Substitutions in a minibinder against a Methanobacterium OB-fold protein

The target is a nucleic acid binding OB-fold protein (tRNA/helicase-type) from Methanobacterium: MVRRIQNNKNQGWEEVKDPEDSIWRPEAIGDEISGIYLCKETDVGIYHSNKYTLETDNGEVDVFGSAVLDKKFDDIPIGYEVKIIYQGEKPSKPPKKPFKLFQVFKRSVNPD

The starting binder has 63 residues: MTREEYKTLLRALYRYIRANKGEGNEATRAVYRLYQQLIRYIQYQQRRQEQLELLQQYYYYYQ

Here is the predicted structure of the unmutated complex.
């Protein structure tokens, strides 16, 4: 007997998730995310940021750009596997907020 | 081809490759070739679109 943890669809109801649920938000140094780089959206939100979408093992996750991430993503073709590791924050001159640091890796998909 | 279409194709081809990785069969290699062709096609279309947008901005601001 297959036990369906979510087998009974609430009679066609589908949970509407908050938009923030799909955004990667690193908190501790060493937090990482990896997946296939699917697309880039420019001019997103009130700060006109870039947004990068990765396909992870747990579904799609969005990563908002920054001065650091945008430069690194410029060198990554869509369709490549990407890993991003949070490295903490570096202080800025007040009133600017500290900026986040990242280590970024890329590799092509390999069928072997 | 729209962004949603590119995303859907990339996701589908990648999931096939991942599920069949290391099996060495001809279907997986054919799907891998399609994946690489799609990546090149997307990159080409994005470069052309970016060039057009930059030319439009340049023309607008430097008239």
């Amino acid at each position: 007997m297959v036990r369906r943890i979510q087998n009974n669809k609430n009679q066609g109801w589908e949970e509407v998730k908050d938009p923030e649920d799909s955004i990667w938000r690193p908190e501790a140094i060493g937090d990482e995310i990896s997946g296939i780089y699917l697309c880039k959206e420019t001019d997103v939100g009130i700060y006109h940021s870039n947004k990068y979408t990765l396909e992870t093992d747990n579904g799609e996750v969005d990563v908002f750009g920054s001065a650091v991430l945008d430069k690194k993503f410029d060198d990554i073709p869509i369709g490549y596997e990407v890993k991003i590791i949070y490295q903490g924050e570096k202080p800025s001159k007040p009133p600017k907020k500290p900026f986040k640091l990242f280590q970024v890796f890329k590799r092509s998909v390999n069928p072997d | 081809m729209t962004r949603e279409e590119y995303k859907t194709l990339l996701r589908a081809l990648y999931r096939y490759i991942r599920a069949n990785k290391g099996e060495g069969n001809e279907a997986t290699r054919a799907v891998y070739r399609l994946y690489q062709q799609l990546i090149r096609y997307i990159q080409y279309q994005q470069r052309r679109q970016e060039q057009l947008e930059l030319l439009q901005q340049y023309y607008y601001y430097y008239q």

The target site combines strand residues, including Ile36, Leu38, Cys39, Glu55, Glu60 and Gly79, with loop residues such as Asp57, Pro77, Ile78 and Val109 to Asp112. The binder meets it with two helices and their connecting loop. Helix 1 brings basic side chains to the target's acidic ones, while helix 2 lies along Ile78, Gly79 and Val109.

All structures and binding outcomes here are computed, not measured. Each design is built on and compared with the baseline, the best design so far.

Design 1. Q43N shortens a helix 2 glutamine that only grazes the target's Pro77. The predicted effect is large and positive, and this design becomes the baseline. Asn43 packs against the target's Pro77 and Ile78 and hydrogen bonds to the Ile78 backbone. The shorter side chain probably holds its amide at just the right distance, outweighing a lost contact between the binder's Ile17 and the target's Val109.

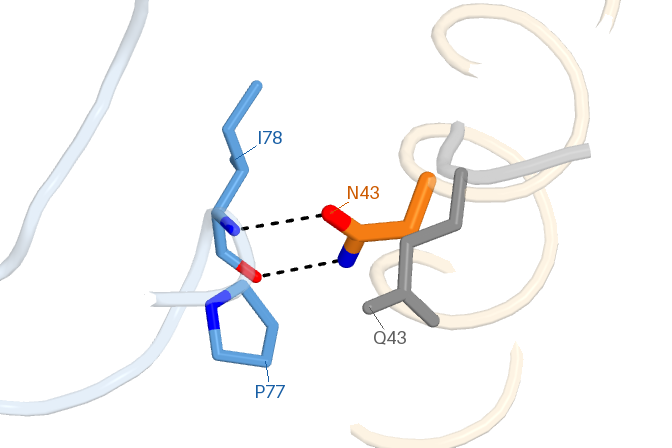
Q43N beside the target's Pro77 and Ile78, with the old side chain gray, the new one orange and target residues blue. Each close-up shows one of several predicted models, with close polar atoms joined by dashes; the text counts only contacts that most of the models share.

Design 2. E53A removes a helix 2 carboxylate that has no stable contact with the target. Computed binding is essentially unchanged, and the baseline stays. Ala53 makes no lasting contact either.

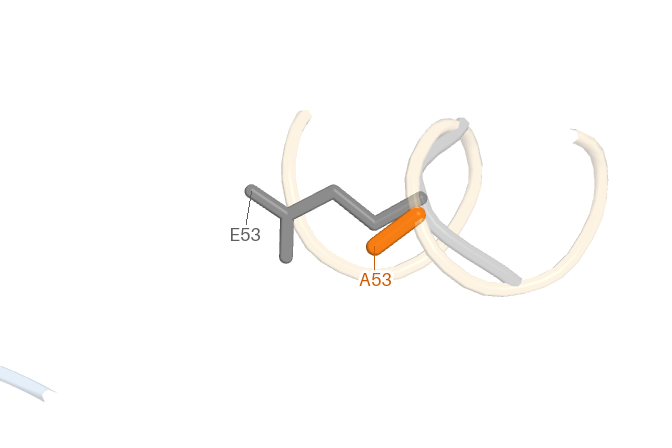
E53A, with no target residue near enough to draw.

Design 3. In R3A+K21M+I42V+E50D, the binder's Arg3 starts out against the target's Cys39 and Glu41, Lys21 against Asp112 and Ile42 against Ile78, while Glu50 brushes Lys40. The set is expected to reduce affinity and is dropped. Val42 still reaches the target's Ile78, Asp50 gains a salt bridge to Lys40, and the binder's Glu53 hydrogen bonds to Thr42. However, Ala3 loses contact, Met21 only skims Asn110, and the binder's Ile39 leaves Gly79. The new polar contacts apparently do not repay the lost packing.

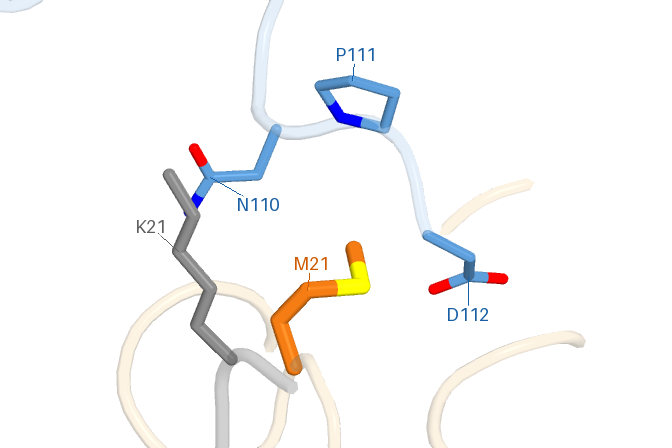
K21M near the target's Asn110, Pro111 and Asp112.

Design 4. K7N+L10K+Q46M+E50R replaces the binder's Lys7, which packs on the target's Leu38 and Cys39 and pairs with Glu60, and Leu10, which also rests on Leu38. Gln46 and Glu50 lightly touch the target's Lys40, and Gln46 also Ile78. Computed binding falls sharply, with no reliable placement of the binder. Losing a salt bridge and putting a charge against the nonpolar Leu38 are plausible causes, but neither is tested alone.

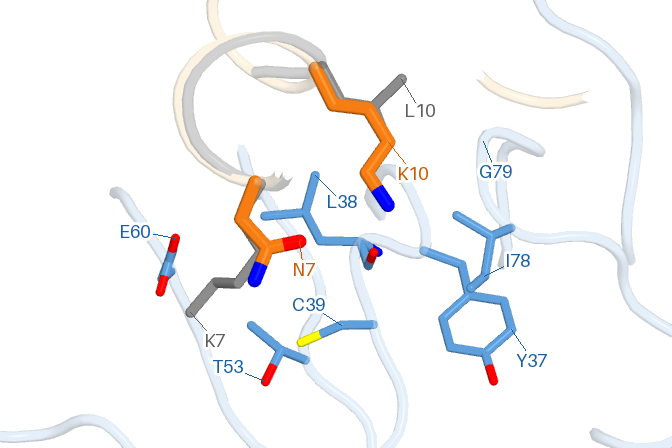
L10K and K7N laid onto the baseline pose, near the target's Leu38, Cys39 and Glu60.

Design 5. R11Y+R18N+Y32I+N43E changes binder arginines that form salt bridges, Arg11 with the target's Glu55 and Glu60 and Arg18 with Asp57. Tyr32 and Asn43 hydrogen bond to the target backbone at Val109 and Ile78, respectively. This design underperforms badly in silico and yields no dependable complex. The binder becomes less positive opposite an acidic surface, and neither isoleucine nor a charged glutamate side chain can donate a hydrogen bond, so several losses may add up.

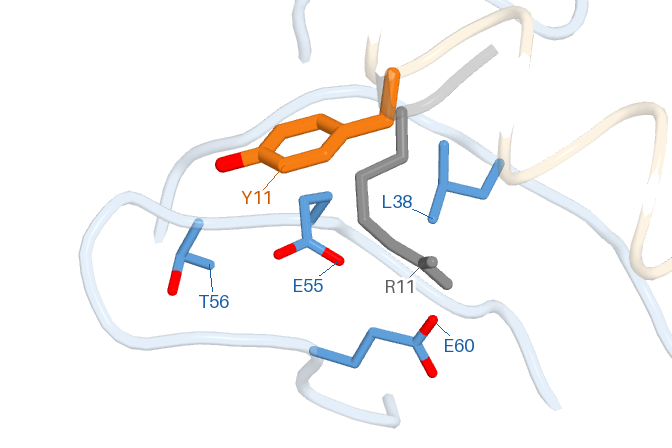
R11Y with the target's Leu38, Glu55, Thr56 and Glu60.

Design 6. Y14R exchanges a helix 1 ring that lies on the target's Ile36 and Val109. The predicted effect is negative. Arg14 keeps those contacts and adds a salt bridge to the target's Glu81, and the binder's Ile17 regains Val109. Yet the binder's Tyr32 loses its backbone hydrogen bond and Ile39 its packing on Gly79. A flexible, charged chain may fit this nonpolar patch less well than tyrosine, unsettling neighboring contacts.

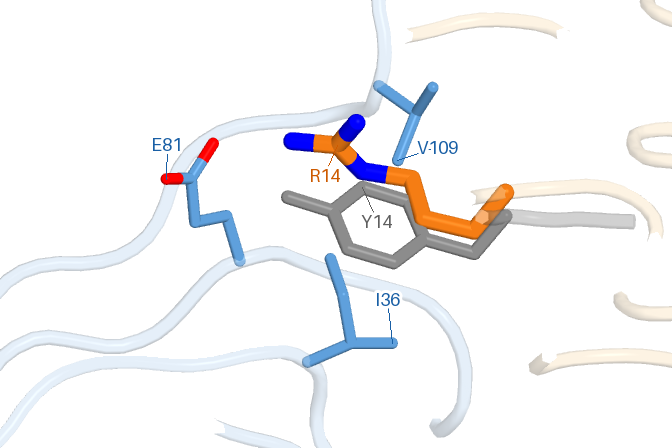
Y14R among the target's Ile36, Glu81 and Val109.

Design 7. N43Y puts an aromatic ring where the binder's asparagine packs on the target's Pro77 and Ile78 and bonds to its backbone. The substitution is expected to reduce affinity greatly. The binder shifts, and Tyr43 lands on the target's Cys39 without that hydrogen bond. The binder's Arg3 and Lys7 leave Cys39 and form salt bridges with Glu60 and Glu55, respectively. The ring is probably too large for the asparagine's niche.

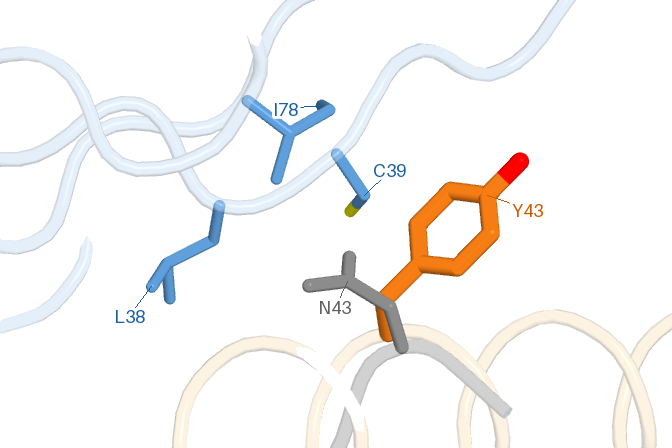
N43Y with the target's Leu38, Cys39 and Ile78, the old binder laid onto the new pose.

Design 8. R3N+L10F+N43M+Q46L alters the binder's contacts with the target's Cys39 and Glu41 (Arg3), Leu38 (Leu10), and Pro77 and Ile78 (Asn43), along with the marginal Gln46. Computed binding goes down steeply. Asn3 holds no contact, Phe10 trades Leu38 for Ile78 and Gly79, Met43 keeps only Pro77, and Leu46 grazes Ile78. The backbone hydrogen bonds from binder positions 32 and 43 both vanish, which may matter more than the one Lys21 gains to the target's Asn110.

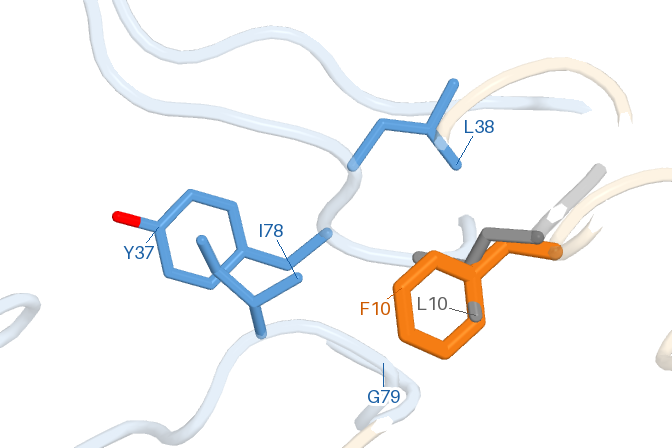
L10F beside the target's Tyr37, Leu38, Ile78 and Gly79.

Design 9. R3K+I17W+Y35T+N43I again changes the binder's Arg3, at the target's Cys39 and Glu41, and Asn43, at Pro77 and Ile78. Ile17 rests on the target's Pro111, and Tyr35 packs on Gly79 and Val109 while hydrogen bonding to the Gly79 backbone. The predicted effect is strongly negative, and the binder finds no convincing position. Threonine is probably too short to stand in for tyrosine, isoleucine lacks the amide, and tryptophan may crowd the target's loop.

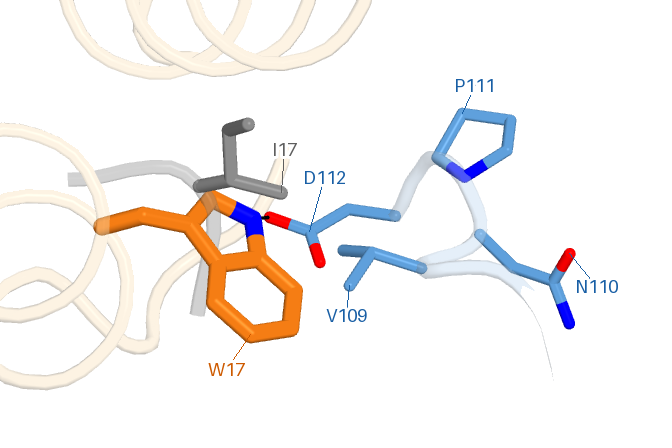
I17W next to the target's loop from Val109 to Asp112.

Design 10. R3K+Y6A+N25S+I42A changes the binder's Arg3, packed on the target's Cys39 and Glu41, and Ile42, packed on Ile78. Tyr6 and Asn25 have no stable target contact. This design outperforms the baseline in silico and replaces it, so all four substitutions join Q43N. Lys3 hydrogen bonds to the backbone of the target's Lys40, Ala42 only brushes Ile78, and Ala6 and Ser25 stay out of contact. The binder's Arg11 gains packing on Leu38 but loses its salt bridge to Glu55. The new hydrogen bond or a closer fit around smaller side chains could help, though no one substitution can be credited.

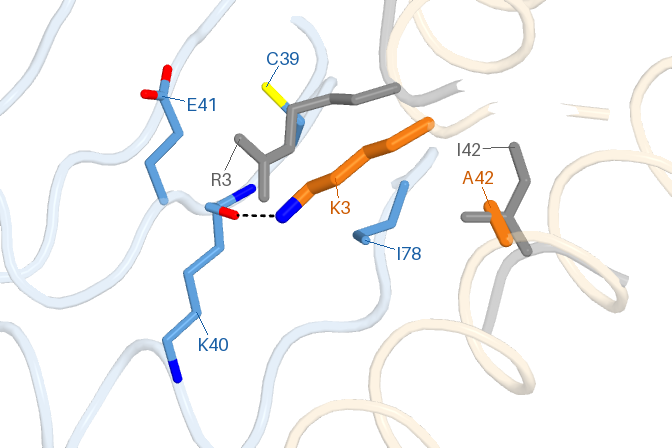
R3K and I42A with the target's Cys39, Lys40, Glu41 and Ile78.

Design 11. Y14L+R18K+Y35Q+N43Y replaces binder residues spread across the site: Tyr14 on the target's Ile36 and Val109, Arg18 paired with Asp57, Tyr35 on Gly79 and Val109, and Asn43 on Pro77 and Ile78. A large drop in affinity is predicted, with no trustworthy binding mode. N43Y was already very unfavorable alone on the previous baseline, and removing the rings that cover Val109 may add to the cost.

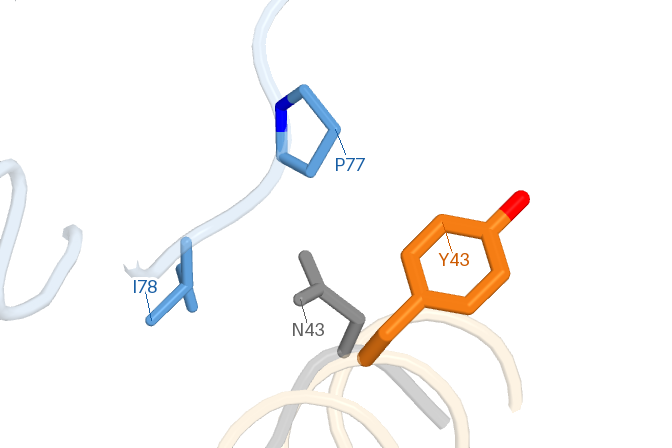
N43Y laid onto the baseline pose, by the target's Pro77 and Ile78.

Design 12. K7Y+L10K+R18Y+Y32L changes the binder's Lys7 and Arg18, partners of the target's Glu60 and Asp57. It also replaces Leu10, now on Leu38 and Gly79, and Tyr32, which packs on Val109 and Pro111 and bonds to the Val109 backbone. The design underperforms by a wide margin in silico, and its placement is uncertain. As in design 4, Lys10 would put charge on nonpolar surface, but the missing salt bridges and hydroxyl are equally plausible causes.

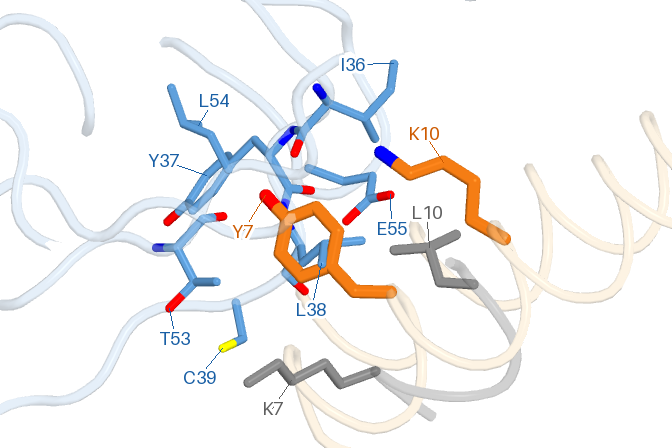
K7Y and L10K laid onto the baseline pose, near the target's Leu38, Cys39 and Glu55.

Design 13. In R11Q+Y14F+A42H+E53D, the binder's Arg11 initially packs on the target's Leu38, Glu55 and Glu60, with a salt bridge to Glu60. Tyr14 covers Ile36 and Val109, while Ala42 and Glu53 skim Ile78 and Thr42, respectively. Computed binding is much weaker. Gln11 hydrogen bonds to Glu55 and Glu60, Phe14 keeps the old packing and adds Glu55, and His42 packs on Ile78. Asp53 loses contact, the binder's Gln46 leaves Ile78, and Arg18 gains bonds to Glu55 and Thr56. Lost charge at position 11 or bulk at 42 may contribute, but the contacts do not explain so large a fall.

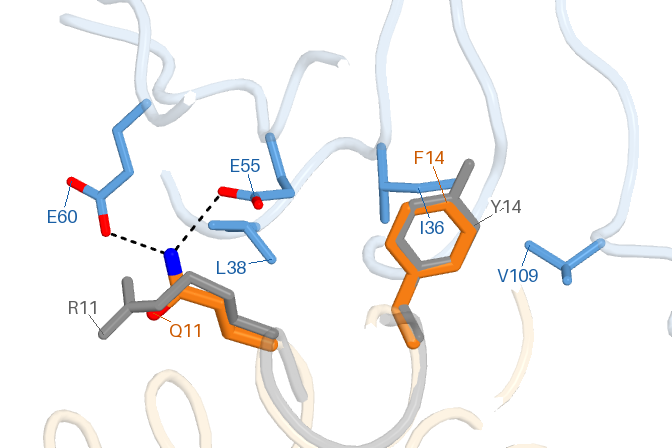
R11Q and Y14F with the target's Ile36, Leu38, Glu55, Glu60 and Val109.

Design 14. Y61L replaces a tyrosine near the end of helix 2, with no stable target contact. The predicted effect is neutral, and the baseline is retained. Leu61 likewise stays off the interface.

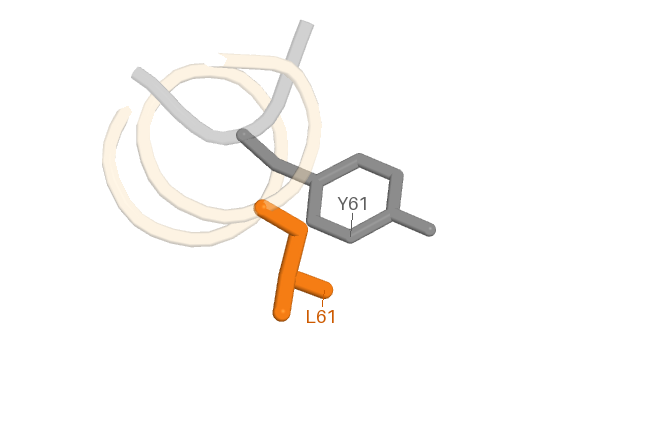
Y61L, with no target residue in range.

Design 15. R29K swaps basic side chains at a helix 2 position that does not engage the target. Expected affinity hardly moves, so the substitution is not kept. Lys29 also has no partner, and new packing of the binder's Ile39 on the target's Ile78 brings no evident benefit.

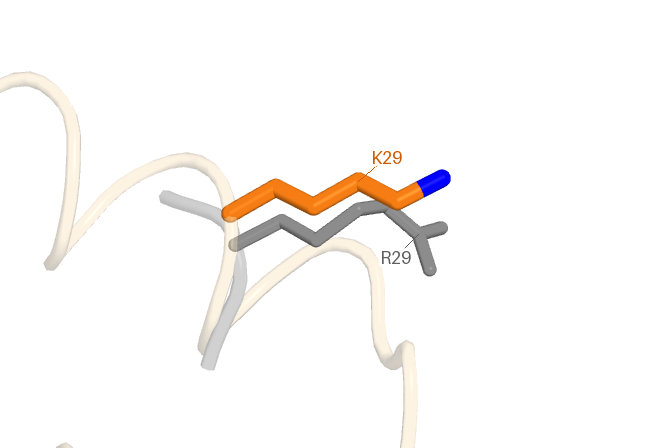
R29K, with no target residue close by.

Design 16. Q51A trims a helix 2 glutamine that holds no target contact. The design performs on a par with the baseline in silico and is set aside. Ala51 is no more involved than the glutamine was.

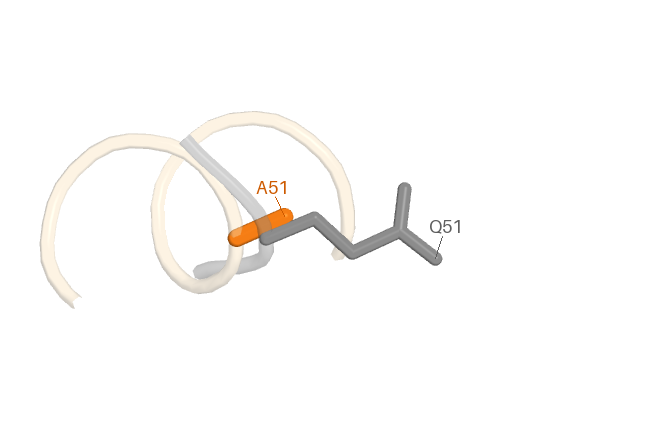
Q51A, too far from the target for its residues to appear.

Design 17. Q37E adds negative charge at a helix 2 position without a lasting target contact. Computed binding holds level, and the baseline stands. Glu37 probably sits too far from the target's acidic residues to be repelled. The binder's Ile39 again picks up Ile78, to no apparent effect.

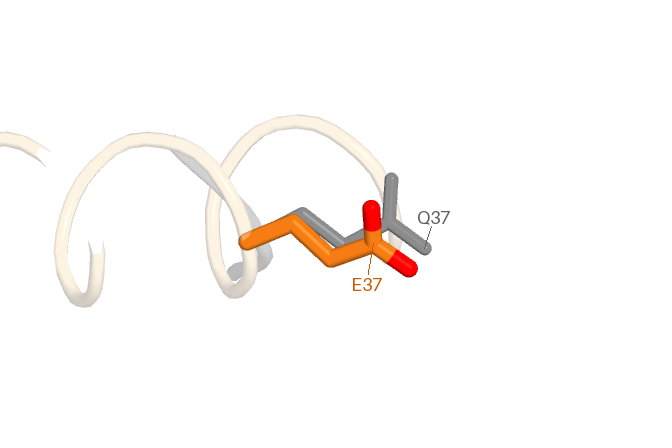
Q37E, with no neighboring target residue to show.

Design 18. E23S removes a charge from the binder's loop, at a residue with no stable target partner. No appreciable change in affinity is predicted, and the substitution is left behind. Ser23 also stays clear of the target.

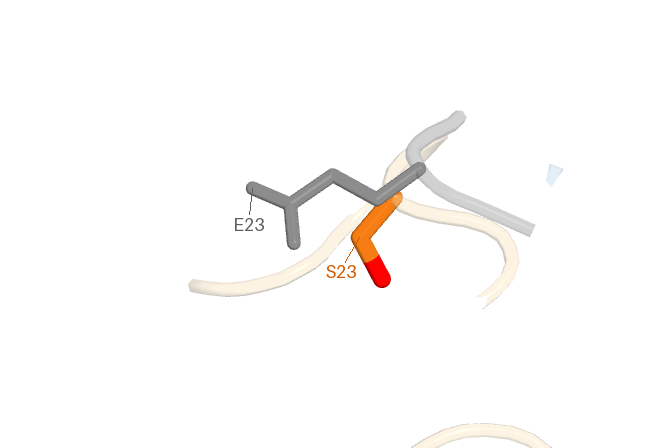
E23S, with no target residue within drawing distance.

Design 19. K7F+I17K+Y32H+Y35L replaces the binder's Lys7, at the target's Leu38, Cys39 and Glu60, and Ile17, at Pro111. Tyr32 and Tyr35 bond to the target backbone at Val109 and Gly79. The predicted effect is severely negative, and no credible complex emerges. Losing a salt bridge and both tyrosine hydroxyls while placing a charge against proline probably removes too much support at once.

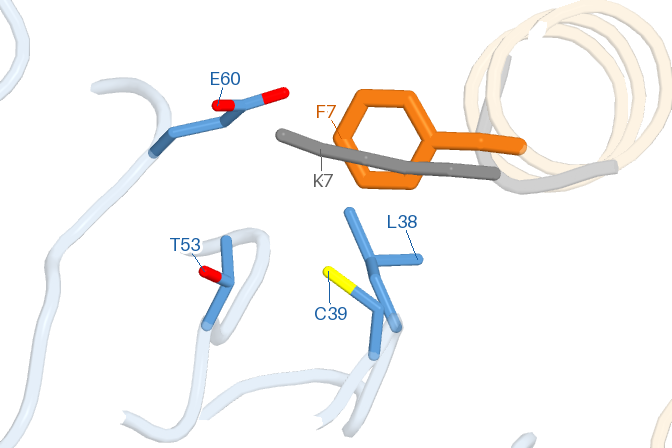
K7F near the target's Leu38, Cys39, Thr53 and Glu60.

The best design overall is design 10, carrying R3K+Y6A+N25S+I42A+Q43N, with a confidently modelled interface and much better predicted binding than the start: MTKEEAKTLLRALYRYIRANKGEGSEATRAVYRLYQQLIRYANYQQRRQEQLELLQQYYYYYQ

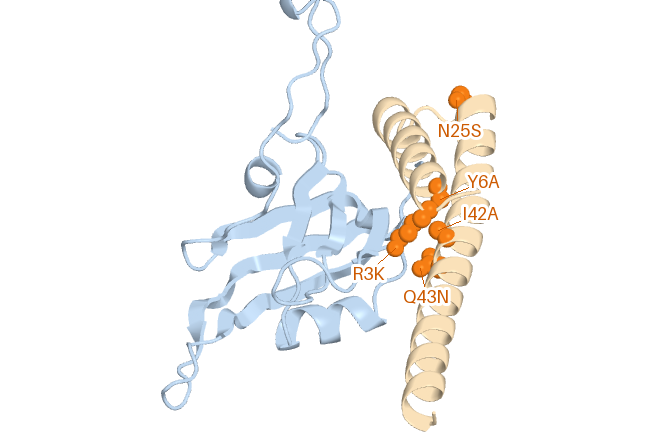
The final complex, with the target pale blue, the binder pale orange and side chains that differ from the start as orange spheres.

Against this target, the predictions favor side chains that hydrogen bond to exposed backbone. The clearest case is a compact amide, asparagine, at binder position 43 against the target's Ile78. The binder's Tyr32 and Tyr35 do similar work at Val109 and Gly79, and Lys3 at Lys40, though none is tested alone.

The favored design also covers nonpolar target surface, with Leu10 on Leu38, Tyr14 on Ile36 and Val109, and Ile17 on Pro111. Its basic residues at positions 7, 11, 15 and 18 meet the target's Glu55, Asp57 and Glu60, and its Glu50 pairs with Lys40. Alanine suffices at position 42 in this context, while binder positions 23, 29, 37, 51, 53 and 61 tolerate the substitutions tried.

The predictions argue against a bulky ring at position 43, arginine at 14, and replacing several of the main contact residues together. An added salt bridge is no guarantee of better computed binding when packing or a backbone hydrogen bond is lost with it.